# Mutating a nanobody against a putative invertase inhibitor

A histidine, able both to hydrogen bond and to stack against nonpolar side chains, stands out on one helical face of a putative invertase inhibitor from Proteaceae. This protein is the target, and the binder is a nanobody (VHH). All structures and outcomes described here come from a predictive model, and none has been tested in the laboratory.

Target sequence: MERVLTHIVDADIINDTCQKTTQGDKNVHLDFCVKVLGEDPKSHIADLQGLGIIPLNLIKSNATNIGSRIRQLLNDQTVAPDVKKGLQACQKTYSNASSNIKEAIGAFNSKDYNTANVKVSAVMDASSNCEDGFKGLKSPLTAEKNSFFQLIAIALAITKMV

Starting nanobody: QVQLQESGGGLVQAGGSLRLSCAASGSTSSILTMGWYRQAPGKQRELVAVIAGGSTLYADSVKGRFTISRDNAKNTVYLQMDSLRPEDTAVYYCNALALESLLRRYWGQGTQVTVSS

Backbone model:
Amino acid sequence: MERVLTHIVDADIINDTCQKTTQGDKNVHLDFCVKVLGEDPKSHIADLQGLGIIPLNLIKSNATNIGSRIRQLLNDQTVAPDVKKGLQACQKTYSNASSNIKEAIGAFNSKDYNTANVKVSAVMDASSNCEDGFKGLKSPLTAEKNSFFQLIAIALAITKMV
Amino acid sequence: QVQLQESGGGLVQAGGSLRLSCAASGSTSSILTMGWYRQAPGKQRELVAVIAGGSTLYADSVKGRFTISRDNAKNTVYLQMDSLRPEDTAVYYCNALALESLLRRYWGQGTQVTVSS
């Protein structure tokens, strides 16, 4: 007999996934996680694997956007030379990130979650190294980086839950 | 709390068109996505279409025939149904996914769509 309640079934998988993610990583905000996964229309029919694709696609597009932002800043005559040096070091990082994420998506779709995890972890490490290049300077990429790292953490968490 | 009110259902001949509306009220600023599900007699409820911002998702059975759209000023979502077929006959339910402290899904009461051959 079907239950009388109108409880949300697919919302429960998103809520559970995000609660587990934030328990494992304090830098991931619960409201960010549930919003990012819930606002994608594909989450309405997603199982856990389908949920994992959402942050992977967002990482890919954000890496492209950050790369474009870096090119814009490198052409901006008002940007200080030592900030431009840091940006030049980051330029290859975000170009390589797109390639690593394409491979991660392919691996994830083939259920090779270990390979997907390795490729996403490589993007996280390279992006962290890029930010370390701004030590003593105010990073021009802080807002973009905060969202980017949270997406990475969500993707990594999902590769461990499947 | 979110309340959903559907309208626009009815009887239509095969090949015809209908436009469904779903007006949201209450805590509408918390709504992330809105959409339509349908349930035919003896079948499971199935997704028809979802809209979130500018992104949409359609069931394969309705692609090219149905269009979902949203008027944020009116907190209303529409389903334009063209080239209707008898197999589109179902109760159509409006749906909203809201961000409260966690995600919560809300349903309308449903509106009947009947497509005669």
């Amino acid at each position: 007999m079907e239950r009388v309640l109108t409880h949300i079934v697919d919302a429960d998988i998103i809520n559970d996934t995000c609660q587990k993610t934030t328990q494992g990583d304090k830098n991931v905000h619960l409201d960010f996680c549930v919003k990012v996964l819930g606002e994608d229309p594909k989450s309405h029919i997603a199982d856990l694997q389908g949920l994992g694709i959402i942050p992977l696609n967002l990482i890919k597009s954000n890496a492209t956007n950050i790369g474009s932002r870096i090119r814009q800043l490198l052409n901006d005559q008002t940007v200080a030379p030592d900030v431009k040096k840091g940006l030049q070091a980051c330029q290859k990082t975000y170009s390589n990130a797109s390639s690593n994420i394409k491979e991660a998506i392919g691996a994830f779709n083939s259920k090779d979650y270990n390979t997907a995890n390795v490729k996403v972890s490589a993007v996280m490490d390279a992006s962290s190294n890029c930010e370390d290049g701004f030590k003593g300077l105010k990073s021009p990429l802080t807002a973009e980086k905060n969202s980017f790292f949270q997406l990475i953490a969500i993707a990594l968490a999902i590769t461990k839950m499947v | 709390q979110v309340q959903l009110q559907e309208s626009g259902g009815g009887l239509v001949q095969a090949g015809g068109s209908l436009r469904l509306s779903c007006a949201a009220s209450g805590s509408t600023s918390s709504i992330l996505t809105m959409g339509w599900y349908r349930q035919a007699p003896g079948k499971q409820r199935e997704l028809v279409a979802v809209i979130a911002g500018g992104s949409t998702l359609y069931a394969d059975s309705v692609k090219g025939r149905f269009t979902i759209s949203r008027d944020n000023a009116k907190n209303t979502v529409y389903l334009q149904m063209d080239s209707l077929r008898p197999e589109d006959t179902a109760v159509y339910y409006c749906n909203a996914l809201a961000l409260e402290s966690l995600l919560r899904r809300y349903w309308g009461q449903g509106t009947q769509v009947t497509v005669s051959s």

Numbering runs sequentially along each chain and follows no antibody scheme. The histidine is target H44, and it initially takes hydrogen bonds from nanobody T33, Y37 and R105. CDR1 lies over target K35, G38 and E39, CDR2 covers P41, and CDR3 reaches I14, N15, L30 and V34. Each round mutates the running best, at first the starting nanobody, and is compared with it.

## Round 1: S55D+S101K

S55 in CDR2 rests against target P41, while S101 in CDR3 only grazes target L30. With S55D+S101K, computed binding goes up, and both mutations are carried forward. D55 stays against P41, and K101 makes no lasting contact with the target. The contacts do not explain the gain, and neither mutation can be credited alone.

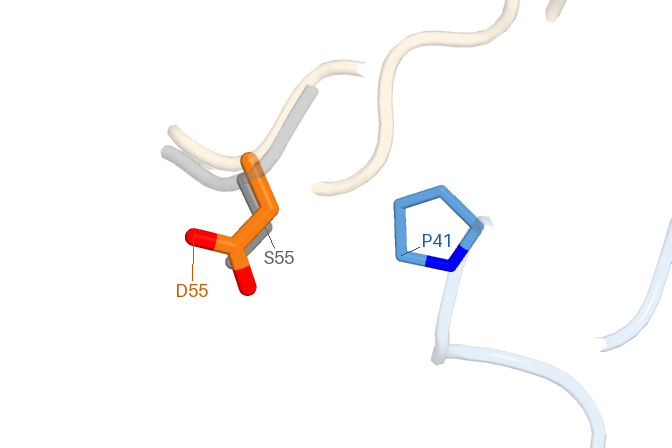
S55D beside target P41, with the old side chain in gray, the new one in orange and the target's residues in blue. Only one of the repeated predictions is pictured each time, with dashes for its possible hydrogen bonds; the text follows the consensus of the predictions, so the two can differ.

## Round 2: A52G

A52G removes a CDR2 methyl group that sits against target P41. The calculation favors the mutation, and it joins the running best. G52 merely brushes target E39 and P41, but nearby D55 now forms a salt bridge with target K42. The smaller, more flexible residue may let the loop settle where these charges can pair.

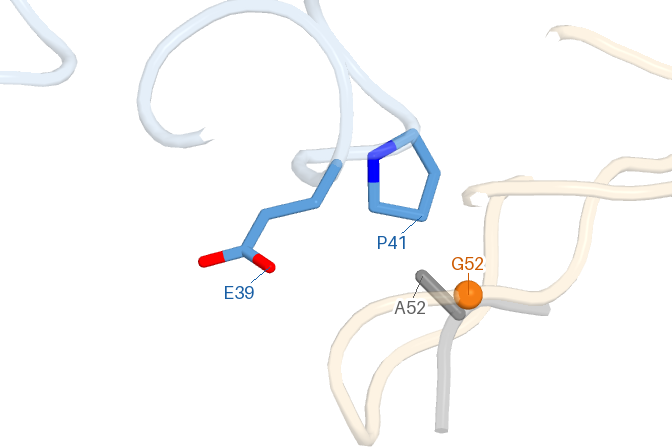
A52G with target E39 and P41.

## Round 3: V50Y

V50Y puts an aromatic ring in place of the CDR2 valine that touches target P41 and H44. The predicted effect is strongly negative, and the mutation is dropped. No reliable binding arrangement emerges, probably because a space that suits valine cannot hold tyrosine.

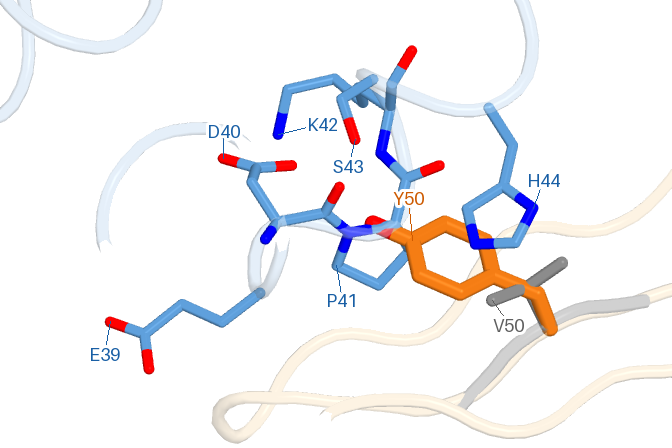
V50Y laid onto the earlier design's pose, with target residues E39 through H44.

## Round 4: L103Q

L103Q makes a CDR3 position polar. The leucine lies against target I14 and V34, and its backbone hydrogen bonds to target N15. Computed binding hardly moves, so leucine stays. Q103 keeps the backbone bond and trades the nonpolar contacts for a hydrogen bond to target D12. Nanobody L97 and L99 change partners, and R105 loses its bond to target H44. These gains and losses appear to balance.

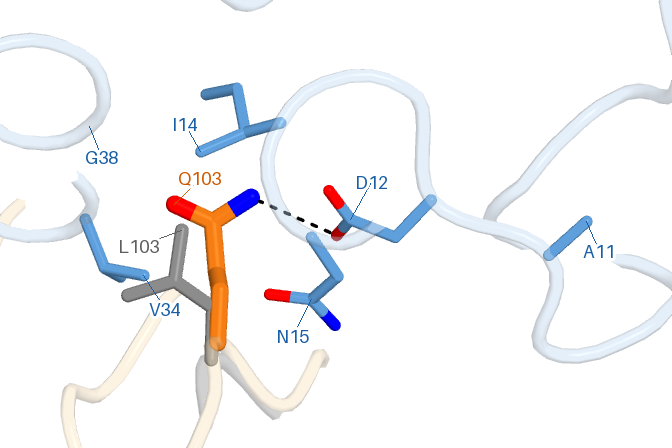
L103Q among target A11, D12, I14, N15, V34 and G38.

## Round 5: L32K+L102F

L32 in CDR1 covers target K35, G38 and E39, and L102 in CDR3 meets target N15, Q19 and L30. Under L32K+L102F the modelled interface deteriorates sharply, and neither mutation is kept. The model cannot place the nanobody with confidence. The lysine could be repelled by target K35, or the phenylalanine could be too bulky, but the pair does not separate these possibilities.

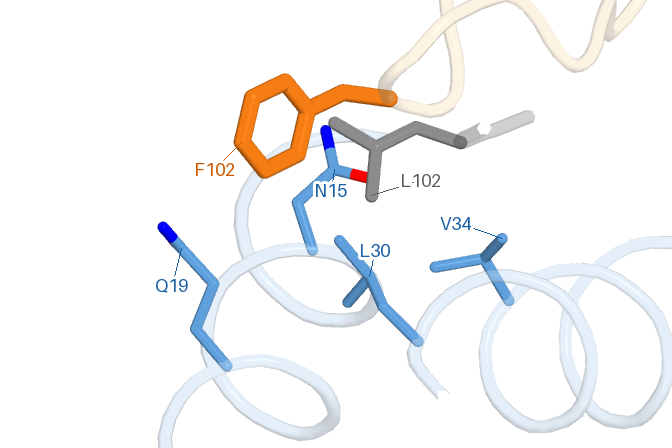
L102F with target N15, Q19, L30 and V34.

## Round 6: V50A+I51S

V50A+I51S shrinks adjacent CDR2 residues, of which V50 contacts target P41 and H44 and I51 scarcely reaches P41. The calculation disfavors the pair, which is discarded. A50 retains H44 but loses P41, and S51 remains peripheral. Nanobody Y37 and G53 gain hydrogen bonds to the target backbone, yet the salt bridge from D55 to target K42 disappears and L32 and L102 each lose some contact. Poorer coverage of the proline may contribute, although the serine could also matter.

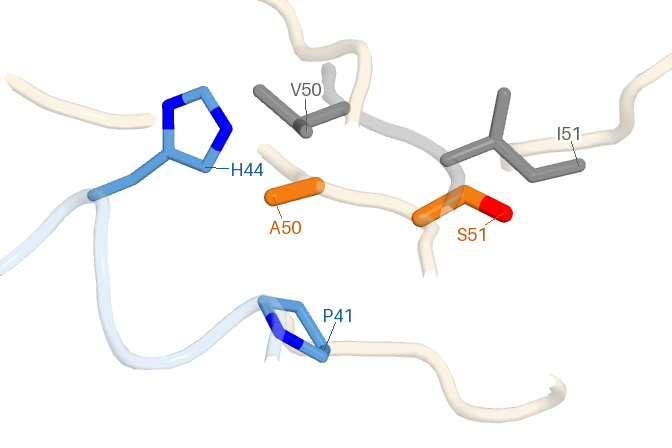
V50A+I51S with target P41 and H44.

## Round 7: N95F+L103F

N95F+L103F introduces two rings into CDR3, where N95 lightly touches target H44 and L103 nestles against target I14 and V34. Computed binding goes down steeply, leaving the running best unchanged. The complex has no dependable predicted structure. Crowding is plausible, though this round alone cannot assign it to either ring.

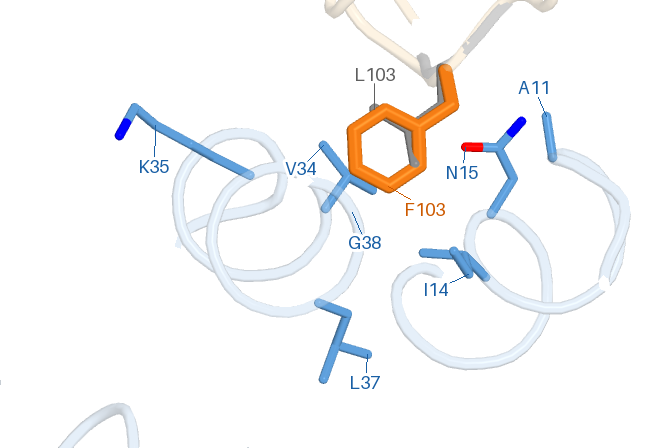
L103F laid onto the earlier design's pose, with target A11, I14, N15, V34, K35, L37 and G38.

## Round 8: V50I

V50I adds one carbon to the CDR2 side chain facing target P41 and H44. The predicted effect is neutral, and valine is retained. I50 touches the same residues, which suggests that the site accepts a slightly larger branched side chain without rewarding it.

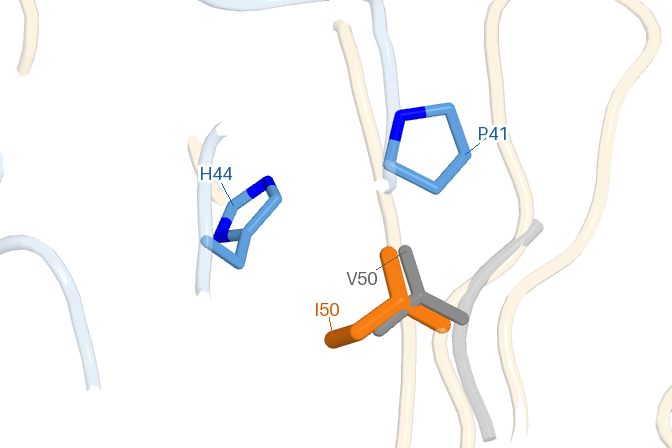
V50I with target P41 and H44.

## Round 9: T33Y+D55L

T33 in CDR1 leans on target E39 and hydrogen bonds to target H44, while D55 in CDR2 touches target P41 and pairs with K42. T33Y+D55L is heavily disfavored by the calculation and is set aside. No convincing docked structure results. Leucine cannot form the salt bridge, and tyrosine may be too long to take over the threonine's bond, so either could be responsible.

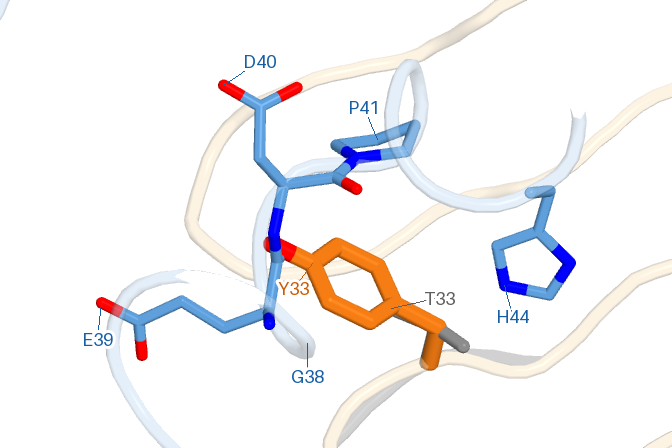
T33Y laid onto the earlier design's pose, with target G38, E39, D40, P41 and H44.

## Round 10: G52S+L102V

G52S+L102V enlarges the CDR2 glycine that skims target E39 and P41, and shortens the CDR3 leucine spanning target N15, Q19 and L30. The modelled interface deteriorates greatly, and the pair is rejected. S52 gains a hydrogen bond to the E39 backbone and presses against P41, but D55 loses target K42, echoing the absence of that bridge with alanine at 52. V102 reaches only N15. Both losses may contribute, and the new hydrogen bond does not make up for them.

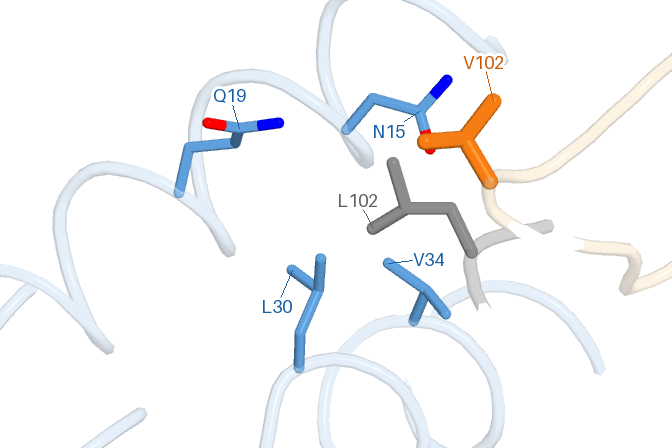
L102V with target N15, Q19, L30 and V34.

## Round 11: L103F

L103F now appears alone, replacing the CDR3 leucine that contacts target I14, N15 and V34. Computed binding goes down by a wide margin, so leucine remains. The model again finds no trustworthy placement. This mutation is therefore enough to account for round 7, and the effect of N95F stays unknown. Since glutamine is tolerated here, the likely difficulty is the broad, rigid ring.

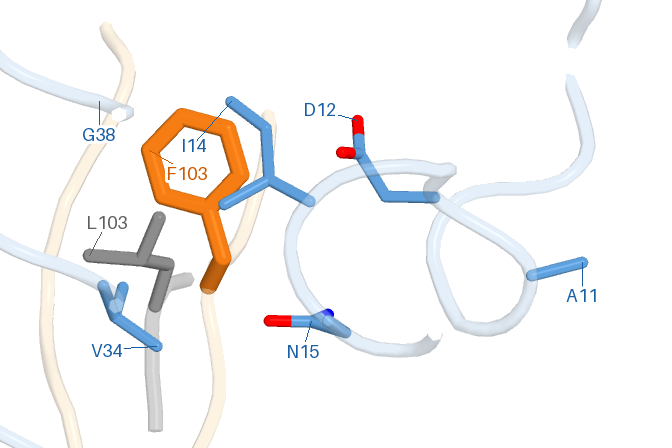
L103F among target A11, D12, I14, N15, V34 and G38.

## Round 12: L97F+L103R

L97F+L103R alters the CDR3 leucines that lie against target G38 and against target I14 and V34, respectively. The calculation shows no clear preference, and the running best stands. The nanobody shifts: R103 only just reaches target D10, while F97 spreads over target I14, V34, G38 and H44. Nanobody R104 picks up a hydrogen bond to target N15, but Y37 and V50 lose their contacts with H44. F97 seems to compensate by covering the patch that L103 vacates.

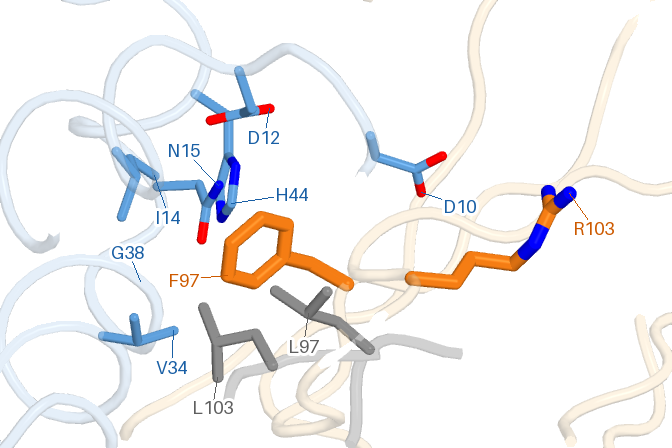
L97F+L103R with target D10, D12, I14, N15, V34, G38 and H44.

## Round 13: L57G

L57G removes the CDR2 side chain that lies across target P41, K42 and I45. The predicted effect is negative, and the mutation is not adopted. G57 keeps only a faint contact with P41, so the cost probably comes from uncovering nonpolar surface on the proline and isoleucine.

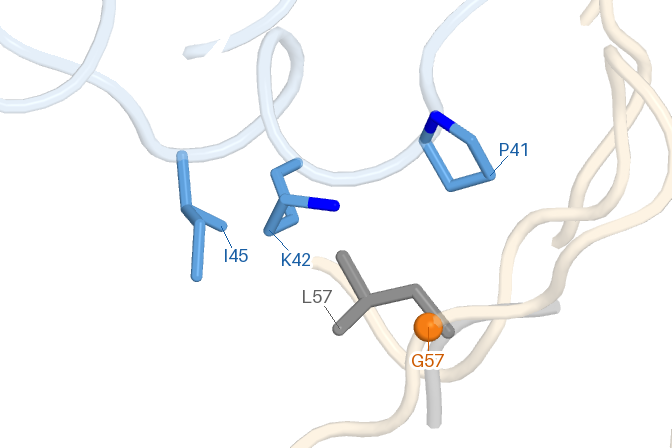
L57G with target P41, K42 and I45.

## Round 14: R105A

R105A truncates the CDR3 arginine that hydrogen bonds to target H44. The modelled interface improves, and the mutation enters the running best. A105 has no persistent target contact. However, framework Y37 now lies against target V9 and bonds to its backbone, and G53 forms a backbone-to-backbone hydrogen bond with target E39. Nanobody L97 and L99 leave target G38 and K35. Removing the long side chain may allow the target's N-terminal loop closer to the framework.

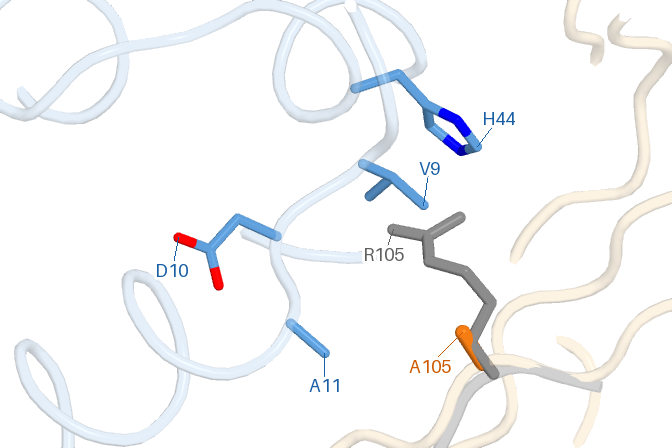
R105A with target V9, D10, A11 and H44.

## Round 15: T33E

T33E places a negative charge on the CDR1 residue that touches target E39 and hydrogen bonds to target H44. The calculation strongly disfavors it, and threonine is kept. E33 preserves both contacts and adds a bond to the backbone of target D40. Elsewhere, nanobody L32 and G53 lose target E39, and Y37 loses its nonpolar contact with target V9. The longer side chain may push the surfaces apart, with repulsion from acidic E39 and D40 adding to the cost.

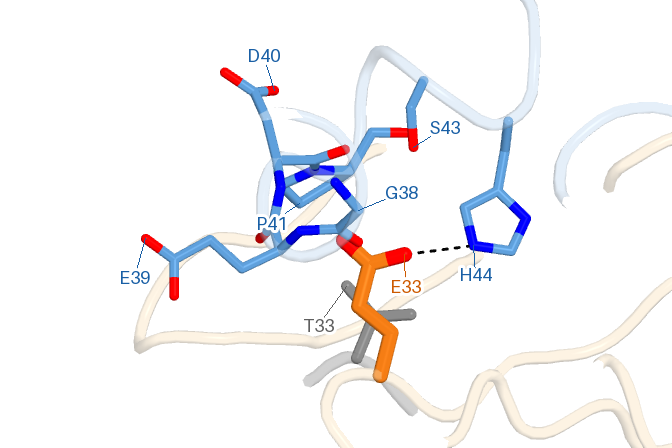
T33E with target G38, E39, D40, P41, S43 and H44.

## Round 16: T56S

T56S takes a methyl group from a CDR2 residue at the fringe of target P41. Computed binding is essentially level, and the running best is unchanged. S56 is just as marginal, and framework L47 loses contact with target H44 at no evident cost. The methyl seems to matter little.

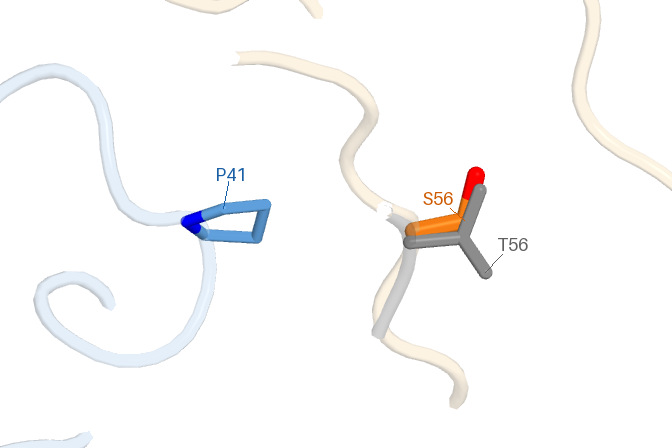
T56S beside target P41.

## Round 17: G52D+L103Y

G52 in CDR2 sits at the edge of target E39 and P41, while L103 in CDR3 contacts target A11, I14 and V34 and bonds through its backbone to N15. For G52D+L103Y the predicted effect is severely negative, and both mutations are dropped. The binding geometry is left unresolved. Aspartate brings bulk and like charge near E39, and tyrosine resembles the disfavored phenylalanine, so either might suffice.

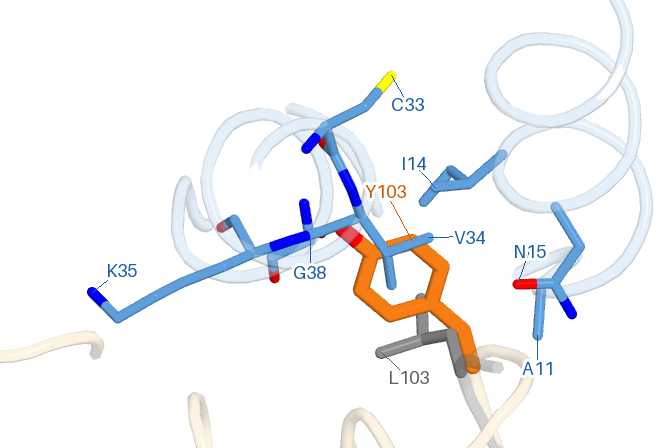
L103Y laid onto the earlier design's pose, with target A11, I14, N15, C33, V34, K35 and G38.

## What this target wants from a binder

The best design overall comes from round 14 and carries A52G+S55D+S101K+R105A. Its predicted binding is far better than that of the starting nanobody, and its interface is modelled with confidence.

Final nanobody: QVQLQESGGGLVQAGGSLRLSCAASGSTSSILTMGWYRQAPGKQRELVAVIGGGDTLYADSVKGRFTISRDNAKNTVYLQMDSLRPEDTAVYYCNALALEKLLRAYWGQGTQVTVSS

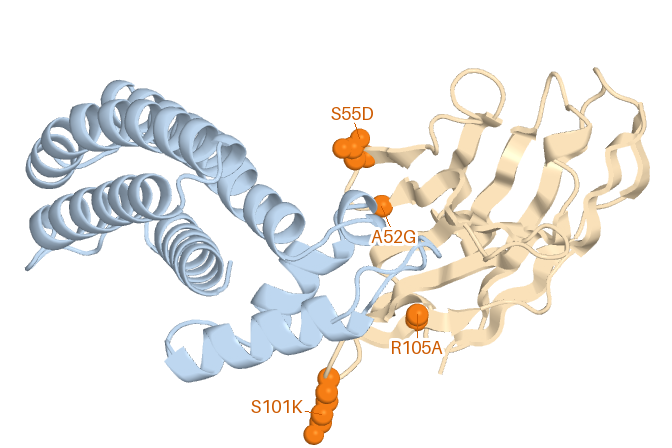
The whole final complex, with the target in pale blue, the nanobody in pale orange and the side chains that differ from the start as orange spheres.

Around target P41, H44 and I45, the predictions favor medium-sized aliphatic side chains: valine or isoleucine at nanobody position 50 and leucine at 57. They also favor glycine at 52, in whose presence D55 can pair with target K42. Target H44 takes hydrogen bonds from nanobody T33 and Y37, with L32 covering target K35, G38 and E39 nearby.

Across target A11, I14, N15, Q19, L30 and V34, the best design uses leucines at nanobody positions 99, 102 and 103, although 103 also accepts glutamine. Alanine is favored over arginine at 105, and in that design framework Y37, Q44, R45 and W107 meet the target's N-terminal loop at T6, I8 and V9.

The predictions argue against tyrosine at nanobody position 50, phenylalanine at 103, glutamate at 33 and glycine at 57. Evidence against other substitutions at 32, 55 and 102 is weaker because it comes only from paired mutations. Overall, the calculation favors a snug fit over added bulk, and an extra hydrogen bond is no guarantee of better predicted binding when neighboring contacts are lost.